Editing a minibinder against a biotin carboxyl carrier protein

Target, the biotin carboxyl carrier subunit of a Flavobacteriales acetyl-CoA carboxylase, possibly just one domain: MITGKYQNTSTAIDDLFISNYLVIKKEDYSITLEKNGVKYNCRLLHFDQENNSVLLKVNGKRVQITLEKQVDSILKKFGISSNSSTDVDQLKAPMPGVVLAIKVKPGDTIKKGDPLVILEAMKMENVLGSPIDGVIESIEVNENDTIEKNTSLIKFEKK

Starting binder, a two-helix design of 63 residues: SELKEAYVALNAFYDPLFEQMARKMEKGELSEEEKEMRFNMLQGLFIIINQLEKLIEKEEASQ

Modelled complex:
């Protein structure tokens, strides 16, 4: 589990309007986007593994985002209401792969970080941990299924 | 909105980071420690992006 503190970067992002962007150029850690004739030069400057933070440069302006695996605390640090913390209702595949193992069953009580699914992706086994504390409602896939990014894997009971 | 700007900024780097990791994996350029670190970063970013998307949907529905 990666842990760290979320830092508010919303004011640093205010200069960035990147919705519906066309990707013009990609290089290692750099991307150029275009929307309505306006170009945005985005560069990933640093990933701080110890603090789980990402430092970006967007049109010369630095933007820092610190991530925590406890999604609610990350959203609070980003300036988003903690009262919305129950929005995580499923585990989705972060990338294409093959389901190697399912570590839980409906009715199981789980805690944040508990292993739920093992996904084979990029020729390695990747453990998908729970994003929340909760109870397993249903398993949406079978072992040996080939799945795509965003495929629902596990649904959690609503609280 | 600030939520949409954060969402788009994080998405702007997710796919390039995934593609870079895939390239380095294919070439055998990553240690086991580097593989784990990069996967954890991608998973963390993916979770945040999805939560932002849901909050954006709620914000728009309430307007």
């Amino acid at each position: 589990m990666i842990t760290g503190k979320y830092q508010n970067t919303s004011t640093a992002i205010d200069d960035l309007f990147i919705s519906n962007y066309l990707v013009i150029k990609k290089e290692d850690y750099s991307i150029t986007l275009e929307k309505n004739g306006v170009k945005y030069n985005c560069r990933l400057l640093h990933f701080d593994q110890e603090n789980n933070s990402v430092l970006l440069k967007v049109n010369g302006k630095r933007v820092q985002i610190t991530l925590e695996k406890q999604v609610d605390s990350i959203l609070k640090k980003f300036g988003i209401s903690s009262n919305s913390s129950t929005d995580v209702d499923q585990l989705k595949a972060p990338m294409p792969g093959v389901v190697l193992a399912i570590k839980v069953k409906p009715g199981d009580t789980i805690k944040k970080g508990d292993p739920l699914v093992i996904l084979e992706a990029m020729k390695m086994e990747n453990v998908l941990g729970s994003p929340i504390d909760g109870v397993i409602e249903s398993i949406e896939v079978n072992e040996n299924d080939t799945i795509e990014k965003n495929t629902s894997l596990i649904k959690f009971e609503k609280k | 909105s600030e939520l949409k700007e954060a969402y788009v900024a994080l998405n702007a780097f997710y796919d390039p980071l995934f593609e870079q990791m895939a390239r380095k994996m294919e070439k055998g350029e990553l240690s086991e420690e580097e593989k784990e670190m990069r996967f954890n970063m991608l998973q963390g970013l993916f979770i945040i992006i999805n939560q932002l998307e849901k909050l954006i949907e709620k914000e728009e529905a309430s307007q």

The binder's first helix lay along target strands bearing Ile31, Leu44 and Leu56 and reached the loop residues Met95 and Met122. Its second helix met the target's Phe47, Pro94 and Leu128. Every structure and change in binding described here was computed, not measured.

Each round edited the parent sequence, the best design so far, and only improvements were carried forward. Edited residues below are the binder's, and the partners they touch are the target's.

When Met41 to Tyr and Gln43 to Asn were introduced, predicted binding declined. Met41 had rested against the target's Phe47, and Gln43 against Leu128. The variant could not be placed reliably, so its contacts offered no explanation.

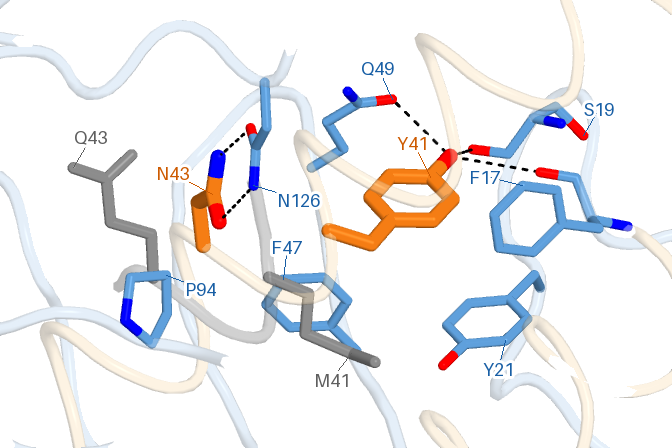
Met41 to Tyr and Gln43 to Asn near target Phe47, Pro94 and Asn126, with old side chains gray, new ones orange and target residues blue. Throughout, dashed lines are the polar contacts of just the one model drawn; the text goes by what most predictions agree on, which may be fewer bonds.

The computed outcome for Phe18 to Tyr with Ile47 to Tyr was a wash. Tyr18 kept the old contacts with Met95 and Met122. Tyr47 stayed on Pro131, reached Leu91 and hydrogen-bonded to the Gly129 backbone. However, the binder shifted and lost contacts elsewhere, perhaps cancelling those gains.

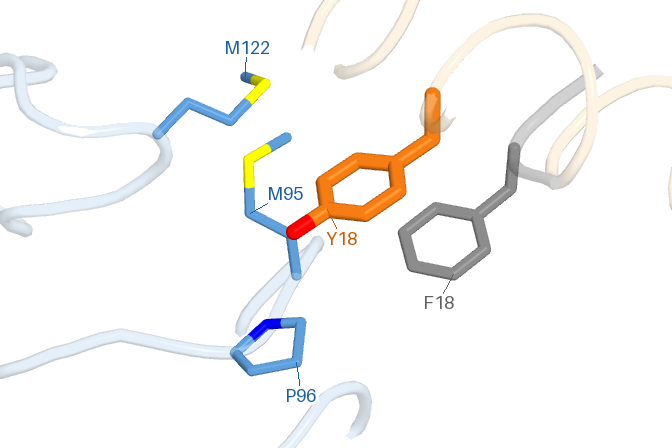
Phe18 to Tyr beside target Met95, Pro96 and Met122.

With Ala12 to Val and Pro16 to Val, the complex was predicted to form far more readily. Both old residues had only grazed the target. Val12 now packed against Lys26 and Ile31, and Val16 against Lys26 and Asp28. The binder settled into a new position, its Glu2 forming a salt bridge with the target's Lys61. Proline lacks the backbone hydrogen a helix uses for bonding, so removing it may also have steadied the first helix. This variant became the parent sequence.

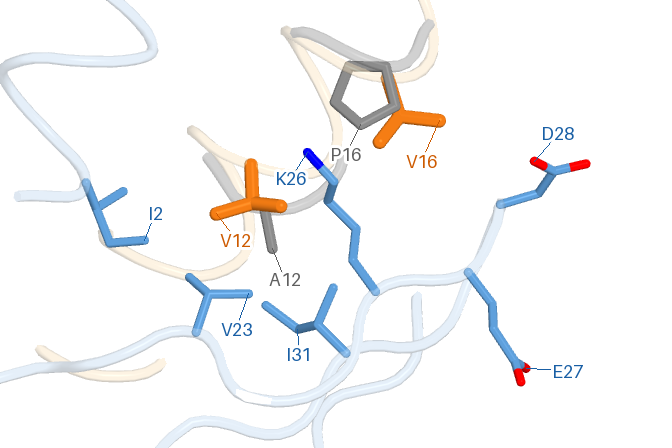
Ala12 to Val and Pro16 to Val near target Lys26, Asp28 and Ile31, with the old binder laid onto the new pose.

Lys4 to Glu with Val12 back to Ala was likely neutral for modelled binding. Position 4 went from brushing Phe17 and Tyr21 to having no lasting partner, and Ala12 touched Leu33 instead of Lys26 and Ile31. Since Val12 seemed dispensable, the earlier gain probably owed more to the edit at position 16.

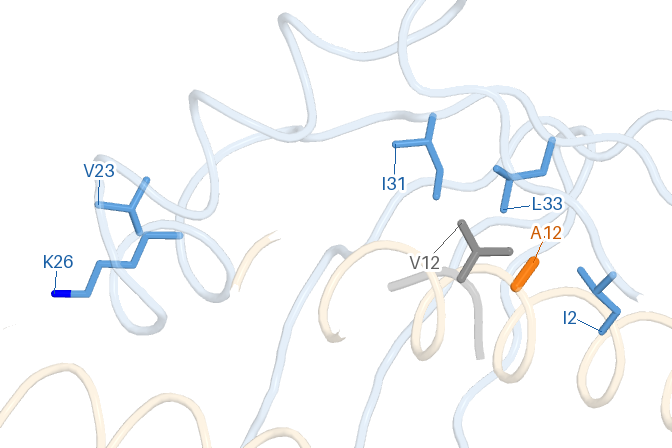
Val12 to Ala near target Lys26, Ile31 and Leu33.

Met41 to Phe with Gln43 to Asn probably weakened predicted binding. Phe41 still lay against Phe47. Gln43 had packed on Leu128 and hydrogen-bonded to the Gly129 backbone, whereas the shorter Asn gave up both for a bond to Asn126. That retreat was a plausible cause, though neither edit was tested alone.

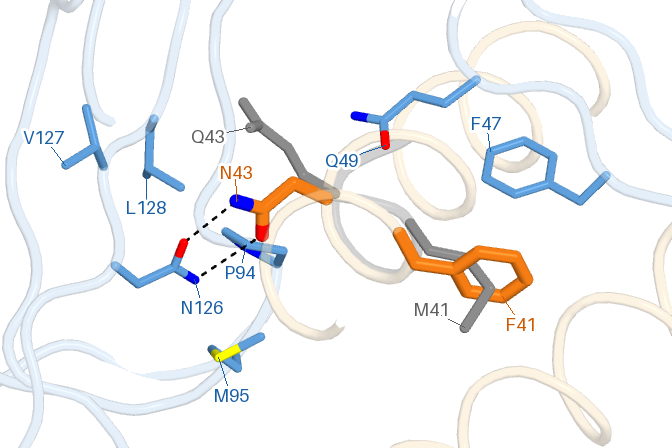
Met41 to Phe and Gln43 to Asn near target Phe47, Asn126 and Leu128.

In sum, Tyr14 to His with Phe46 to Tyr was a predicted setback. His14 hydrogen-bonded to Lys149, where Tyr14 had bonded to the Pro94 backbone. Tyr46 kept most of the old ring's neighbours and bonded to Asn150, but lost Lys92. The new bonds apparently did not repay what they replaced.

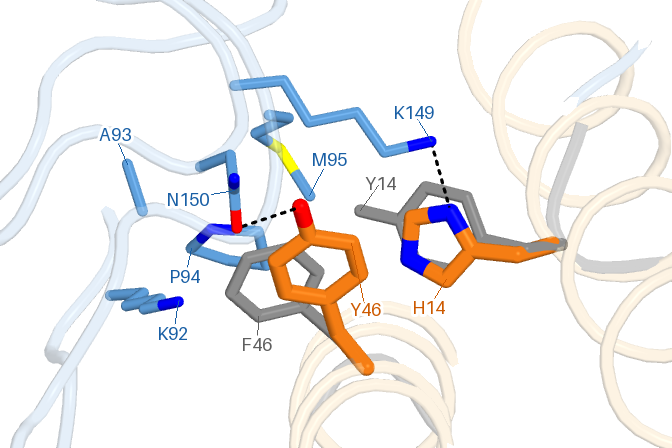
Tyr14 to His and Phe46 to Tyr near target Pro94, Lys149 and Asn150.

When Gln20 to Leu and Leu45 to Ser entered the parent sequence, computed binding fell sharply, and no dependable arrangement emerged. Leucine cannot make Gln20's hydrogen bond to Asp28, and a small, polar serine is a poor substitute for Leu45 against Phe47. Either loss could have been responsible.

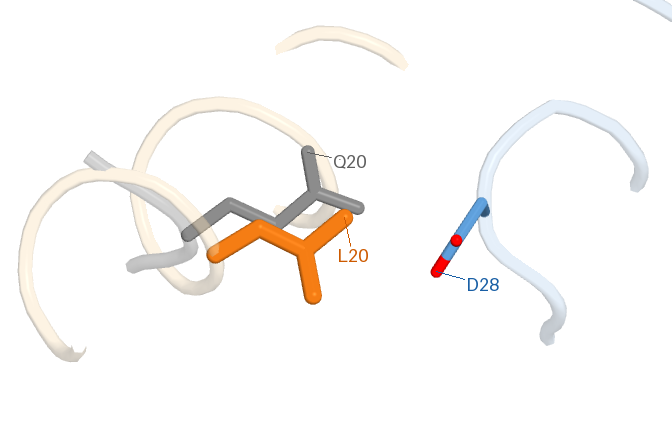
Gln20 to Leu beside target Asp28, with the variant laid onto the parent's pose.

The predicted result of Phe46 to Leu with Lys58 to Tyr was a loss. Leu46 held on to Pro94, Lys149 and Asn150 but no longer reached Lys92 or Ala93, suggesting that a broad ring covered this loop better. Position 58 also traded a hydrogen bond to the Ser85 backbone for packing against Ile80.

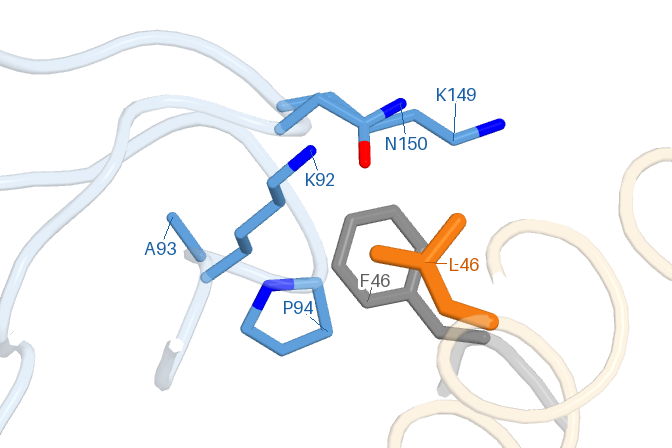
Phe46 to Leu near target Lys92, Ala93, Pro94, Lys149 and Asn150.

After Leu10 to Asp and Val16 to Asn, the complex was expected to form far less readily, and its geometry was uncertain. Leu10 had nestled against Val54 and Leu56, where a charge would be costly to bury. Val16 had lain against Lys26 and Asp28, and both replacements are also poor helix formers.

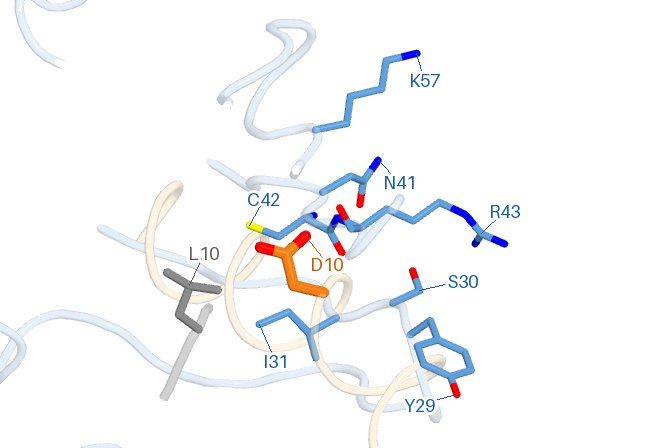
Leu10 to Asp near target Ile31, Cys42 and Arg43, with the variant laid onto the parent's pose.

Lys35 to Ile with Gln43 to Trp was likely detrimental to modelled binding. Position 35 stayed on Met124. Trp43 kept glutamine's contacts and added Leu91 and Pro94, yet the binder's Val16 and Gln20 lost the target's Asp28, and its Met21 lost Met124. The bulky ring may have disturbed the wider fit, though Ile35 could also have contributed.

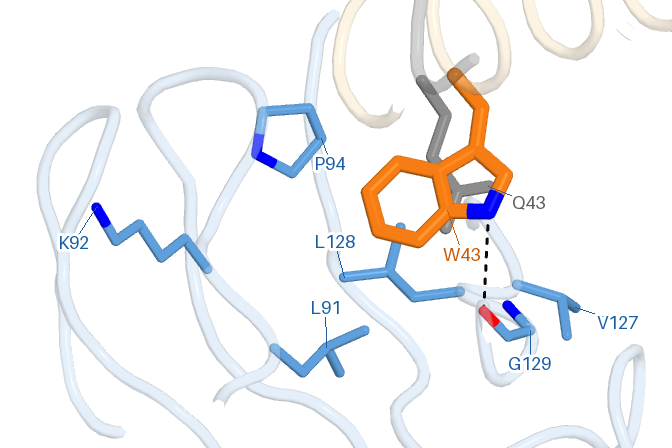
Gln43 to Trp near target Leu91, Pro94, Leu128 and Gly129.

Glu36 to Tyr with Gln43 to His probably left the binder holding just as tightly in the prediction. Neither residue at position 36 engaged the target consistently. His43 kept Leu128 and exchanged the Gly129 hydrogen bond for packing on Pro94, seemingly an even trade.

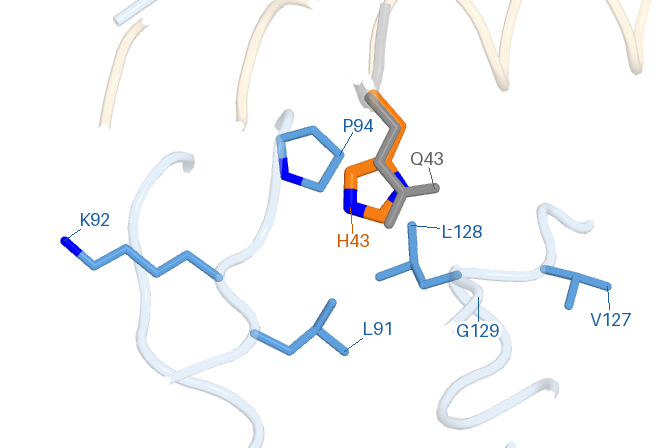
Gln43 to His near target Pro94, Leu128 and Gly129.

Overall, Ile56 to Thr with Glu57 to Lys was a neutral change in computed binding. Ile56 had packed on Phe17 and Glu57 had skimmed it, while neither replacement found a stable partner. That peripheral contact appeared to be worth little.

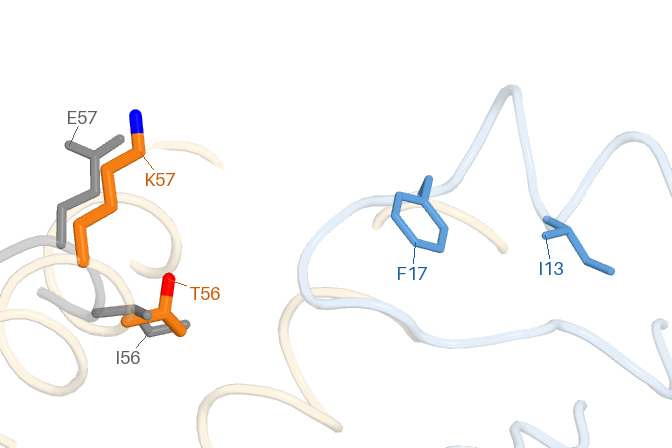
Ile56 to Thr and Glu57 to Lys near target Ile13 and Phe17.

When Phe13 to Pro and Phe46 to Gly were introduced, predicted binding dropped steeply, leaving no trustworthy model of the complex. Phe13 had sat among Tyr29, Ser30, Ile31, Arg43, Leu44 and Leu56, while Phe46 had covered the Pro94 loop. Each helix lost a well-packed ring and received a helix-disrupting residue, so fit and fold may both have suffered.

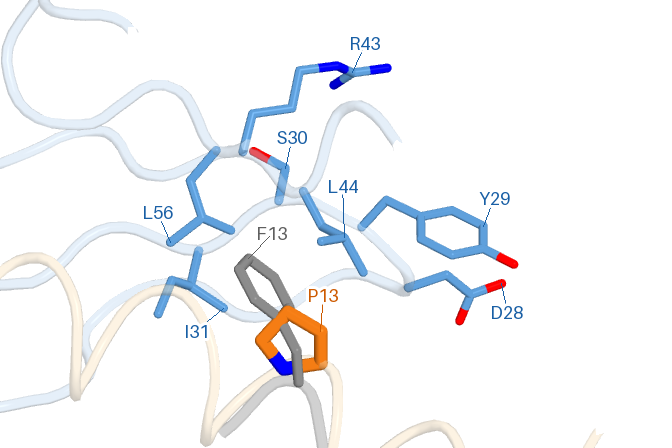
Phe13 to Pro near target Tyr29, Ile31, Leu44 and Leu56, with the variant laid onto the parent's pose.

The modelled outcome for Lys4 to Ile with Glu5 to Val was a draw. Ile4 packed on Phe17, which lysine had hardly reached. Val5 remained against Tyr21 and Tyr40 but could not keep glutamate's hydrogen bond to Tyr21. The added hydrophobic contact brought no evident net benefit.

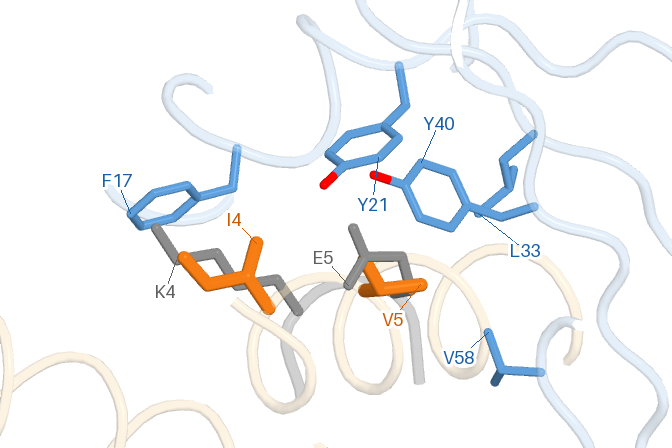
Lys4 to Ile and Glu5 to Val near target Phe17, Tyr21 and Tyr40.

With Gln43 to Phe and Ser62 to Leu, the complex was predicted to form more readily. Phe43 gave up the backbone hydrogen bond but packed against Leu91, Pro94, Leu128 and Gly129. Position 62 had no regular partner before or after, making Phe43 the likelier source of the gain. It seemed to cover this hydrophobic patch better than Asn, Gln or His, without the bulk of Trp. This variant became the parent sequence.

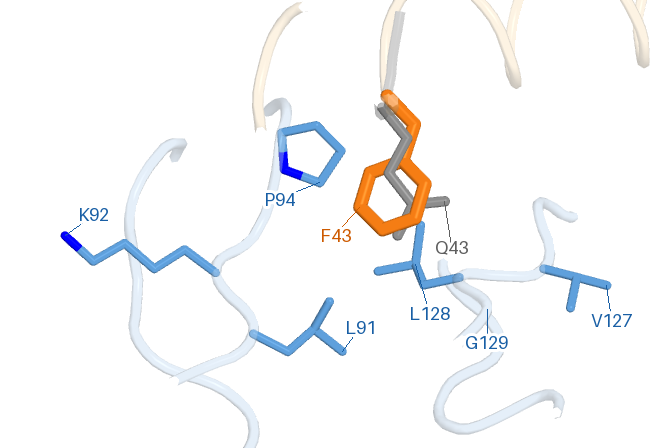
Gln43 to Phe near target Leu91, Pro94, Leu128 and Gly129.

Lys4 to Glu with Phe43 to Asn was likely harmful to predicted binding. The binder shifted, and Glu4, replacing a lysine that scarcely met Tyr21, packed there and hydrogen-bonded to Ser19. Asn43 again bonded to Asn126, abandoning the whole patch Phe43 had covered. Glu4 had earlier been tolerated, which pointed toward Asn43.

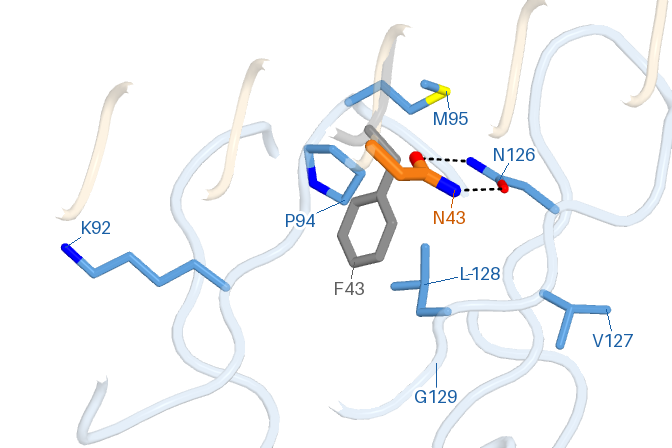
Phe43 to Asn near target Pro94, Asn126 and Leu128.

Ala6 to Gly with Leu42 to Tyr probably left computed binding much weaker. Ala6 had lightly touched Leu56, Val63 and Ile65, and Gly6 grazed only Leu56. Tyr42 packed on Met122, whereas leucine had brushed Met95. These contacts hardly explained so large a loss, but glycine may have loosened the helix, or tyrosine crowded its neighbours.

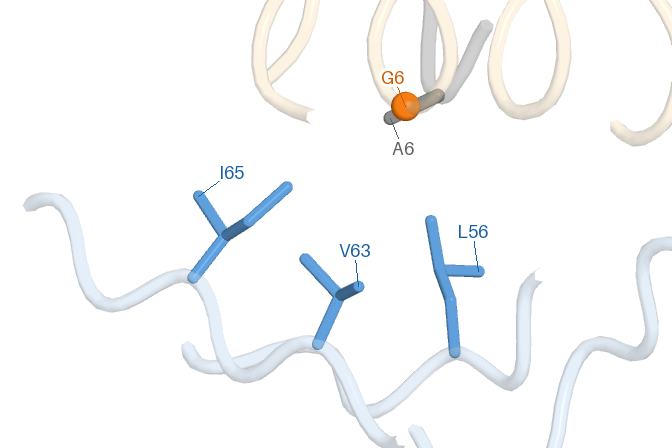
Ala6 to Gly near target Leu56, Val63 and Ile65.

In sum, Lys35 to Arg with Asn50 to Phe made little predicted difference. Arg35 kept the contact with Met124. Asn50 had only skirted Lys92 and Asn150, while Phe50 lay against Val88, Gln90 and Lys92. A ring on this fairly polar stretch apparently added little.

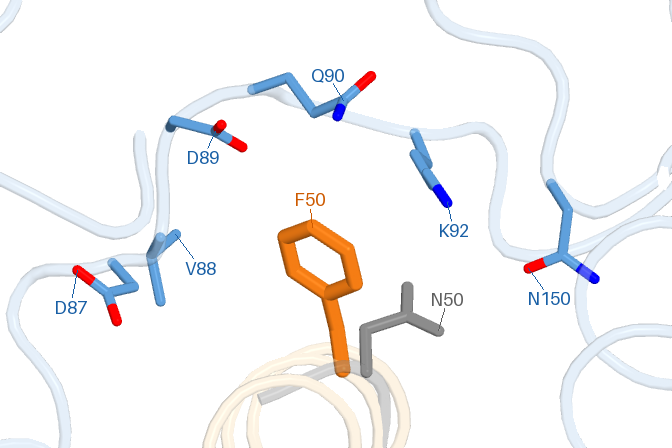
Asn50 to Phe near target Val88, Gln90 and Lys92.

The best design carried Ala12 to Val, Pro16 to Val, Gln43 to Phe and Ser62 to Leu. Its interface was modelled with confidence, and its predicted binding far exceeded that of the starting binder.

Final sequence: SELKEAYVALNVFYDVLFEQMARKMEKGELSEEEKEMRFNMLFGLFIIINQLEKLIEKEEALQ

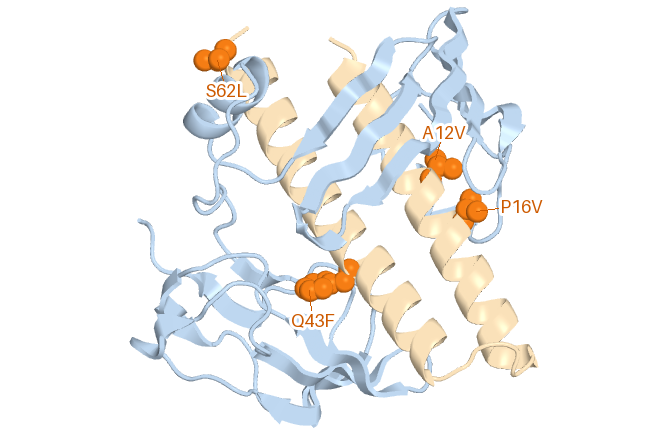
The final complex, with the target pale blue, the binder pale orange and the side chains that differ from the start as orange spheres.

For this target, the predictions favored two intact helices with well-fitted hydrophobic side chains, although paired edits left each residue's share uncertain. On the binder's first helix, they favored Leu10 against the target's Val54 and Leu56, Phe13 among Ile31, Leu44 and Leu56, and valine rather than proline at position 16, beside Lys26. On the second, they favored Phe43 over the target's Leu91, Pro94 and Leu128, Phe46 across the loop from Lys92 to Pro94, and Leu45 against Phe47. The hydrogen bonds from binder Tyr14 to the Pro94 backbone and from binder Gln20 to Asp28 also appeared worth keeping.

The predictions argued against proline or glycine within the helices, charged or small polar residues on hydrophobic patches, and Asn or Trp at position 43. Binder positions 4, 12, 36, 50, 56 and 57 seemed tolerant of change, and extra contacts at the margins did not by themselves improve predicted binding.